A nanobody against a bacterial NUDIX hydrolase

The surface that the nanobody covered on this bacterial NUDIX hydrolase was made up of several loops, short stretches of strand and one side of a helix. Structures were modelled, and whether an edit strengthened, weakened or preserved binding was decided by computation, without measurement.

Target sequence: MAPSDPLAEEVLETRYLYQGRILDLRVAKVALPNGRTAQREIVEHGEVAAIVPIDENGRVLLVRQFRIALGRETLEIPAGGLDPGEKPEEAAQRELQEETGYKAAQLHRLGGFYVSPGYCTEFIHVFLAQGLYPSGGHPADDEAIHPLWLPLPEALEMANTGRLDDAKTVIGLLWAARSLGTR

Starting nanobody: EVQLVESGGGLVQPGGSLRLSCAASGRTIRFYAMAWFRQAPGQEREFVAGIYRYKGTTLYADSVRGRFTNSRDNSKNTLYLQMNSLRAEDTAVYYCAAIRHGGGRRRIIPEFFDYWGQGTLVTVSS

The predicted pose of the binder on its target:
């Protein structure tokens, strides 16, 4: 790299501590710009597509599920990881169908963000989904994920007051509201 | 709940071919990532071939690449493993496995699969 980045760290060695179903944990020894070395804890995670599904009546479709990492249920926009070779918009449609039983006639990418770049590689693409129609593919007896409708103004109030506390859900709701005709 | 039943195992000579089937019931398999594993006597289960649910991207263990073909027929709710140029080292019980929520999966090992068939025996012997 012809121009050097004055903040760049050089990986000297890497050791994997865990290689799991959805993530790998590694420790990297790095050379700092000041000549010292440090260890960095890194969680490798694949890309995710997240979807804000909004119907013609201004309702948003969310999912309720238990998050063992938090020890409680959450209310979130539908989301899931990309399969190998899958484009983000393809994953968005698939995850929407799998988690809610709906497909969308229109998908519009709102943006994307890294979840926690200080230690994690997870990047989330956020989509607005409109023209929703039932399409099956979500088993009626799926006890793990429960879709539910909420008026968008109520969901936004919850996001703004911290009653929704999942990052992609807050970001997605705010981005969707801005896209739909607020300036 | 998906239920899996393997069939098509049997005795075959080295260099021969077999086609294994994994018939699924209870759920459509198109929303599942699926894999074949095998276990020889006294060995751990090892990965043979995998297939992802969306584009049907396939992965193969190095020992079977070019000889085995993994495929899915969603209309028959069945996963297939075409095994060609069989060798004595391919002798094992072959298992079909599935998982629904495995999008973004980084590796395919037995511990990550939720649903398993009973297995079908393949013997390659002269």
């Amino acid at each position: 790299m012809a121009p050097s980045d004055p903040l760049a760290e050089e990986v000297l060695e890497t050791r994997y501590l865990y290689q799991g179903r959805i993530l790998d944990l590694r420790v990297a020894k790095v050379a700092l710009p000041n000549g010292r070395t440090a260890q960095r804890e890194i969680v490798e995670h694949g890309e995710v597509a997240a979807i804000v599904p909004i119907d013609e009546n201004g309702r948003v479709l969310l999912v309720r599920q238990f998050r063992i990492a938090l020890g409680r249920e959450t209310l979130e926009i539908p989301a899931g990881g990309l399969d190998p070779g899958e484009k983000p918009e393809e994953a968005a449609q698939r995850e929407l169908q799998e988690e809610t039983g709906y497909k969308a006639a229109q998908l519009h990418r709102l943006g994307g963000f890294y979840v926690s770049p200080g230690y994690c590689t997870e990047f989330i693409h956020v989509f607005l989904a409109q023209g929703l129609y039932p399409s099956g593919g979500h088993p009626a007896d799926d006890e793990a994920i429960h879709p539910l409708w909420l008026p968008l103004p109520e969901a936004l109030e919850m996001a703004n007051t911290g009653r929704l506390d999942d990052a992609k859900t807050v970001i997605g709701l705010l981005w969707a509201a801005r896209s739909l005709g607020t300036r | 709940e998906v239920q899996l039943v393997e069939s098509g195992g049997g005795l075959v000579q080295p260099g021969g071919s077999l086609r294994l089937s994994c018939a699924a019931s209870g759920r459509t398999i198109r929303f599942y990532a699926m894999a074949w594993f095998r276990q020889a006597p006294g060995q751990e289960r090892e990965f043979v071939a995998g297939i992802y649910r969306y584009k049907g991207t396939t992965l193969y263990a190095d020992s079977v690449r070019g000889r085995f073909t993994n495929s899915r027929d969603n209309s028959k709710n069945t996963l297939y493993l075409q095994m060609n140029s069989l060798r004595a080292e391919d002798t094992a019980v072959y298992y079909c496995a599935a998982i629904r929520h495995g999008g973004g999966r980084r590796r395919i090992i037995p511990e990550f699969f939720d649903y398993w068939g009973q297995g079908t025996l393949v013997t390659v012997s002269s």

Residues were numbered sequentially along each chain, without an antibody numbering scheme. Each step edited the binder and was compared with the parent sequence, the best design up to that point.

The first step combined R53L in CDR2 with G103S in CDR3 and lowered predicted affinity relative to the starting nanobody. Neither design could be placed reliably on the target, so contacts offered no explanation, and the starting sequence remained the parent.

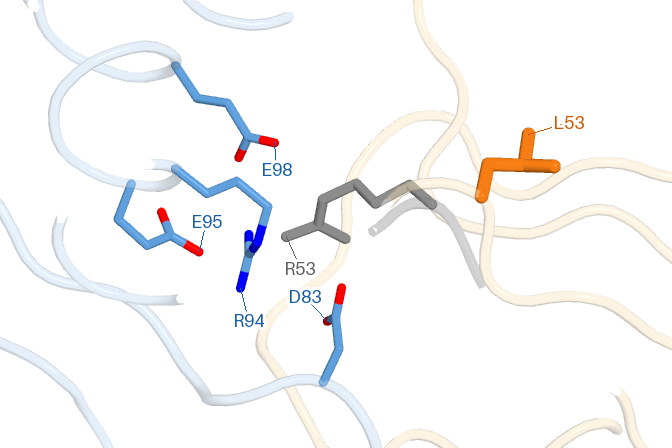
R53L is shown near target Asp83, Arg94, Glu95 and Glu98, with the old side chain gray, the new one orange and target residues blue. Each close-up shows one of several predicted models, with close polar atoms joined by dashes; the discussion ignores those that don't recur across predictions.

With R27G and F31R in CDR1, the binder was expected to bind more tightly. Its Gly27 made no lasting contact, while its Arg31 grazed target Gly137 and His138. A positive charge may have suited this largely acidic surface, but the parent's uncertain placement prevented a comparison of contacts. Both edits were kept.

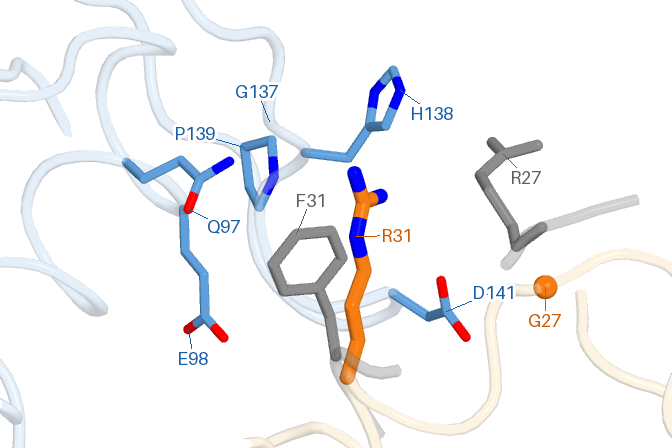
F31R and R27G are shown with target Glu98, Gly137, His138 and Asp141.

With G103S, R105P and I109L in CDR3, the binder appeared in the model to bind far more tightly. Its residue 103 moved from brushing target Gly81 to Asp83 to resting against Ile22. Binder Pro105 still lay against target Arg21, without the arginine's hydrogen bond to that backbone, and residue 109 stayed clear of the target. Replacing glycine and adding proline may have stiffened the loop favorably, though no edit could be credited alone. All three were carried forward.

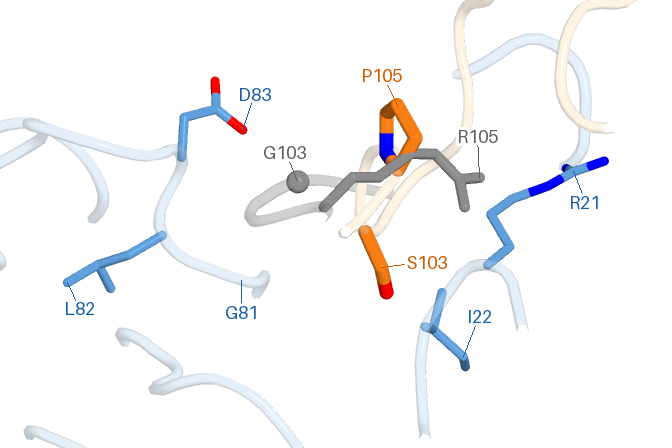
R105P and G103S are shown with target Arg21, Ile22 and Gly81 to Asp83.

With R31S and F112V, the modelled complex seemed far more loosely bound. In the parent sequence, binder Arg31 formed a salt bridge with target Glu98, and binder Phe112 in CDR3 covered target Gly20 and Arg21. The smaller replacements probably sacrificed both charge pairing and surface contact, and the rejected variant had no dependable placement.

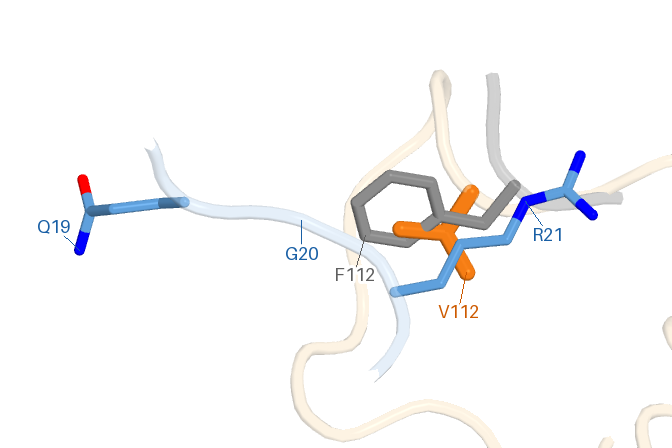
F112V is shown with target Gln19, Gly20 and Arg21.

Following H101R and R106N in CDR3, the target was predicted to be bound far worse than by the parent sequence. Binder Arg106 had paired backbones with target Arg21, lain along Arg21 to Leu23 and formed a salt bridge with Asp24. Asparagine managed only a hydrogen bond to Asp24. Binder Arg101 gained salt bridges to target Asp142 and Glu143, apparently too little compensation, and the pair was dropped.

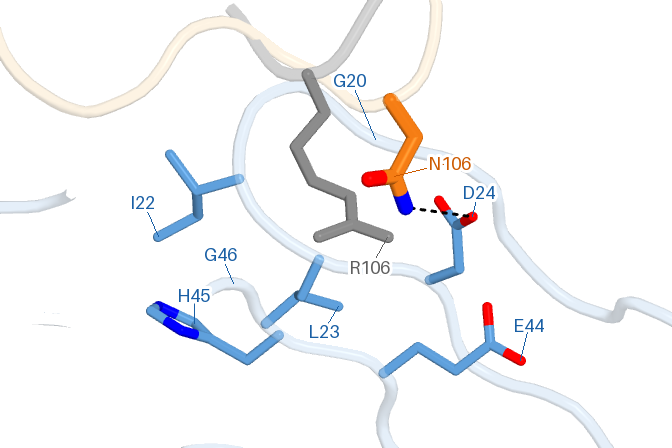
R106N is shown with target Ile22, Leu23, Asp24 and Glu44.

Against the same parent, K55D in CDR2 sharply lowered predicted affinity. Binder Lys55 had lain across target Gly85 and Glu86, hydrogen-bonded to the Gly85 backbone and formed a salt bridge with Glu90. Aspartate presumably turned attraction into repulsion. The variant could not be positioned with confidence, and lysine stayed.

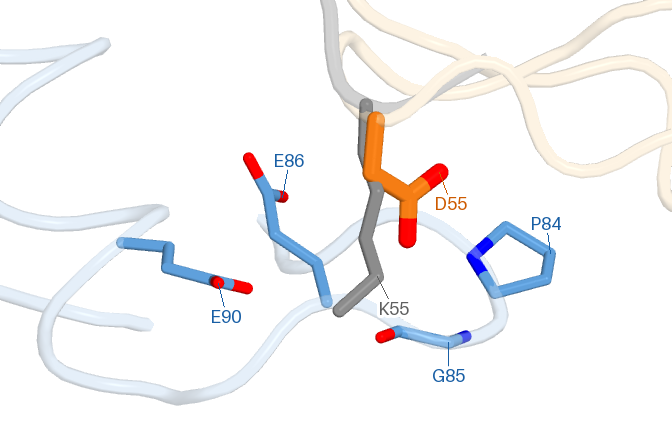
K55D, laid onto the earlier design's pose, is shown with target Gly85, Glu86 and Glu90.

With R31S, I99Q and R107Q, the binder was expected to bind far less tightly, and no reliable arrangement emerged. Binder Ile99 had only skimmed target Arg21, but the arginines had held salt bridges: Arg31 to target Glu98, and Arg107 to target Asp24, along with a hydrogen bond to the Gly20 backbone. Losing these charges was the likelier cause, and the edits were discarded.

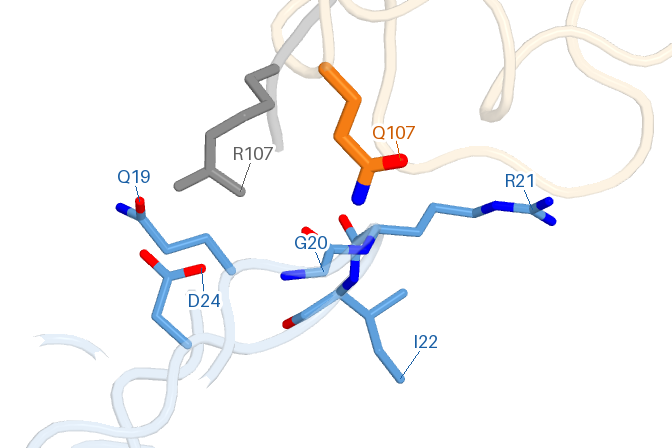
R107Q, laid onto the earlier design's pose, is shown with target Gly20, Arg21 and Asp24.

With Y32K in CDR1, the binder appeared by computation to bind less tightly. The lysine formed salt bridges with target Asp141 and Asp142, where tyrosine had only grazed Asp141. However, binder Tyr54 lost its hold on target Glu98, and binder Arg53 no longer rested on target Asp83. The new charge pairs seemed to cost more in CDR2 than they earned, so tyrosine remained.

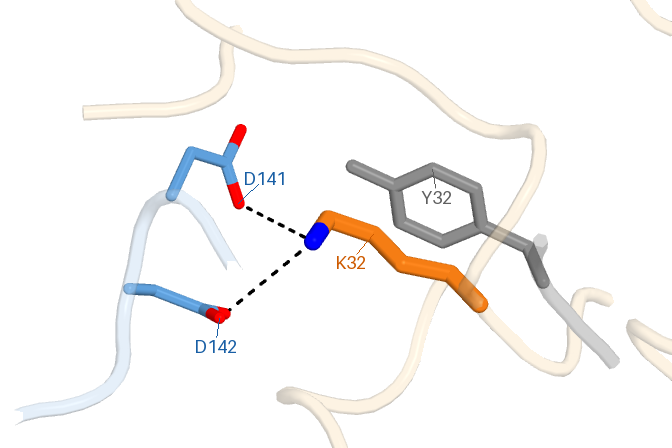
Y32K is shown with target Asp141 and Asp142.

With Y32H and H101R, the predicted complex seemed more loosely bound. Binder His32 made no persistent contact. Residue 101 traded its contacts with target Arg21 and Asp142 for contact with Glu98 and a salt bridge to Glu143. Meanwhile, binder Arg100 let go of target His138 to Ala140, which may have outweighed the gain. Neither edit was kept.

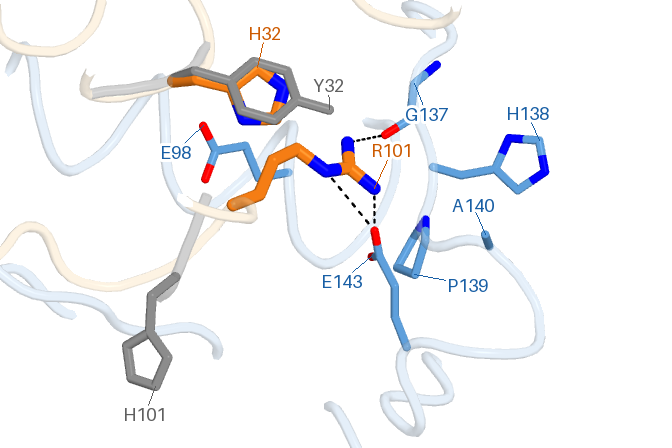
H101R and Y32H are shown with target Glu98, His138 to Ala140 and Glu143, the old binder laid onto the new pose.

Following I108F in CDR3, the target was predicted to be bound better than by the parent sequence. Neither side chain touched the target consistently. Binder Arg31 gained a hydrogen bond to target His138, while binder His101 lost one to target Asp142. These shifts did not clearly explain the gain, which may have come from loop shape. The edit joined the parent sequence.

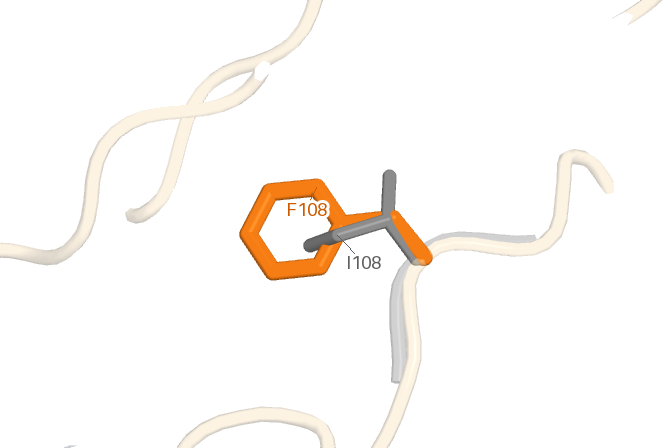
I108F is shown with no target residue close enough to be drawn.

Relative to this new parent, R31F, H101P and S103Y lowered predicted affinity. Binder Phe31 still touched target His138 but could not hydrogen-bond to it. Binder Pro101 left target Arg21 and Asp142 for Ala140, and binder Tyr103 leaned on target Arg21 without the serine's backbone hydrogen bond. Binder Arg100 also lost hydrogen bonds to the target's His138 loop. These polar losses plausibly explained the decline, and the set was rejected.

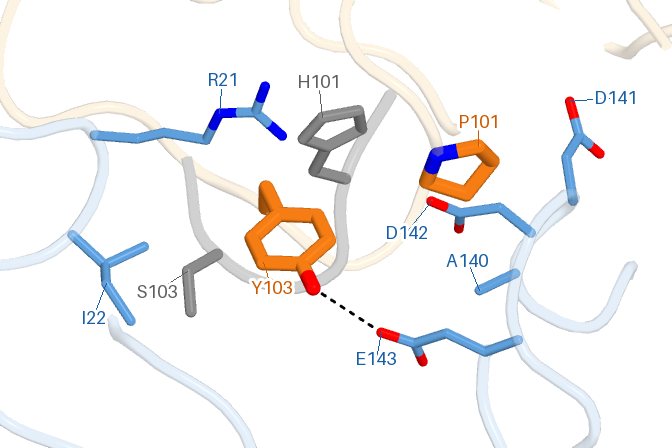
H101P and S103Y are shown with target Arg21, Ile22, Ala140 and Asp142.

With A33S in CDR1 and H101R, the binder was expected to bind more tightly. Residue 33 stayed off the target, and binder Arg101 gave up the histidine's contacts to sit near the like charge of target Arg21. Any benefit was probably indirect: binder Arg31 and Arg100 gained salt bridges to target Glu98, and binder Ser103 hydrogen-bonded to the target's Gly81 backbone. Both edits were kept, although H101R had failed in other company and could not be credited alone.

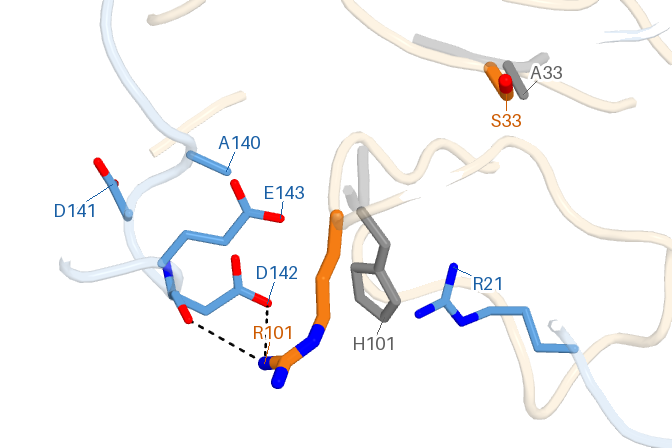
H101R and A33S are shown with target Arg21 and Ala140 to Glu143.

With R101N and R106W, the binder appeared in the model to bind far less tightly. Its Asn101 made only glancing contacts. Its Trp106 lay against target Asp24 and Glu44 to Gly46, but lacked the arginine's salt bridges to Asp24 and Glu44 and its backbone pairing with Arg21. Bulk seemed a poor substitute for charge, and the parent stood.

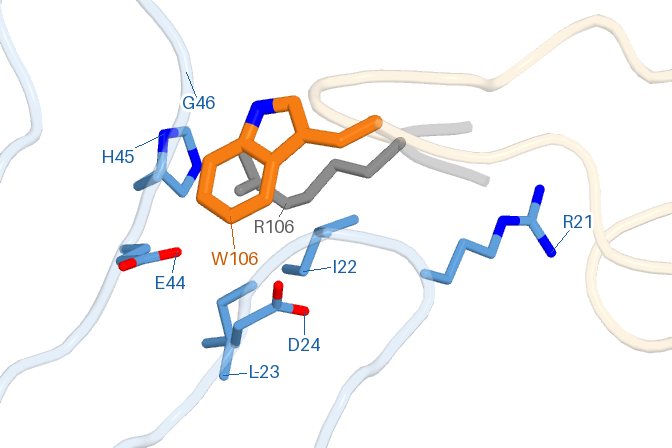
R106W is shown with target Arg21, Asp24 and Glu44 to Gly46.

With T57I in CDR2 and R106N, the computed complex seemed far more loosely bound. Binder Ile57 still rested on target Pro84 but lost the threonine's hydrogen bond to its backbone. Binder Asn106 kept none of the arginine's contacts, probably the greater loss, and both edits were dropped.

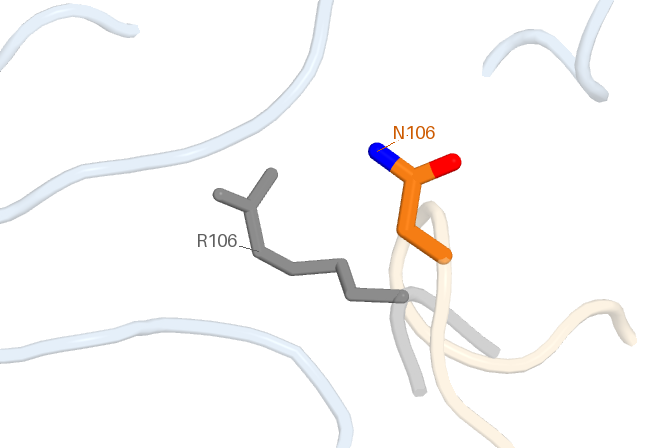
R106N is shown with the old binder laid onto the new pose and no target residue close enough to be drawn.

Following I99Q and R106S, the target was predicted to be bound far worse than by the parent sequence. Binder residue 99 grazed target Arg21 as before. Binder Ser106 touched Arg21 but no longer bridged to target Asp24 and Glu44, and the binder shifted position, suggesting that the arginine had anchored it. The pair was not retained.

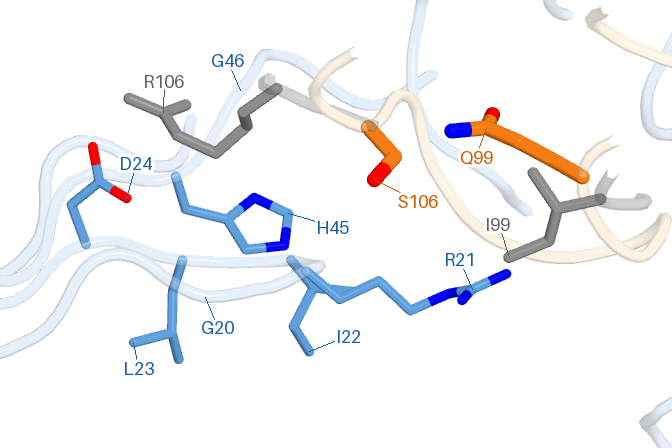
R106S and I99Q are shown with target Arg21 to Asp24, His45 and Gly46.

Against the unchanged parent, R31T and R106N greatly lowered predicted affinity. Binder Thr31 lost the arginine's links to target Glu98 and His138, while binder Asn106 left target Asp24 and Glu44 for Pro84. Short, neutral side chains apparently could not serve either acidic site, and the variant was rejected.

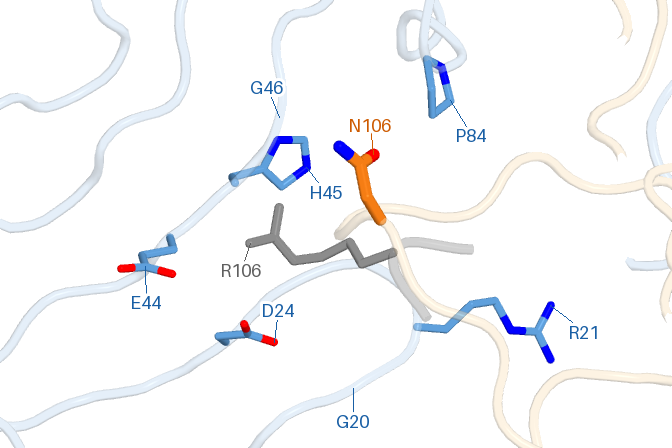
R106N is shown with target Arg21, Asp24, Glu44 and Pro84.

The best design overall carried R27G, F31R, A33S, H101R, G103S, R105P, I108F and I109L. It was predicted to bind far better than the starting nanobody, with a confidently modelled interface.

Final nanobody: EVQLVESGGGLVQPGGSLRLSCAASGGTIRRYSMAWFRQAPGQEREFVAGIYRYKGTTLYADSVRGRFTNSRDNSKNTLYLQMNSLRAEDTAVYYCAAIRRGSGPRRFLPEFFDYWGQGTLVTVSS

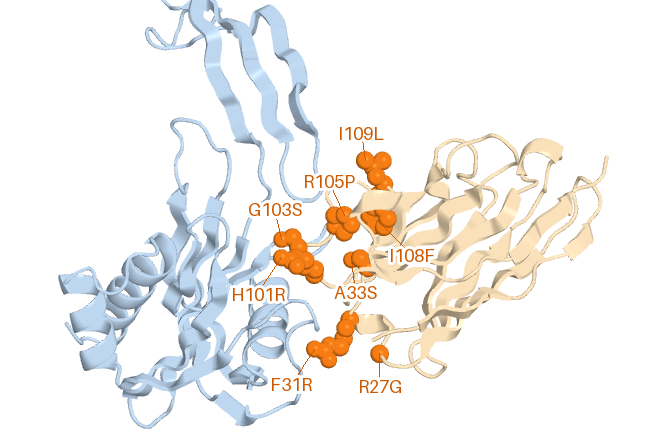
The whole final complex is shown with the target pale blue, the binder pale orange and side chains that differ from the start as orange spheres.

The predictions favored long, positively charged binder side chains facing the target's acidic groups: Arg106 at Asp24 and Glu44, Arg107 at Asp24, Arg31 and Arg100 at Glu98, Arg53 at Asp83 and Glu95, and Lys55 at Glu90. Every variant that gave up Arg31 or Arg106 fared worse, although each also carried other edits. Binder aromatics supplied surface contact, with Tyr52 on target Asp83 and Pro84, Tyr54 on Arg94 and Glu98, and Phe112 on Gly20 and Arg21. The binder's small polar Thr57 and Ser103 hydrogen-bonded to the target's backbone.

The predictions disfavored an acidic residue at binder position 55, uncharged replacements for Arg31 and Arg106, and new salt bridges that came at the expense of existing contacts, as with Y32K.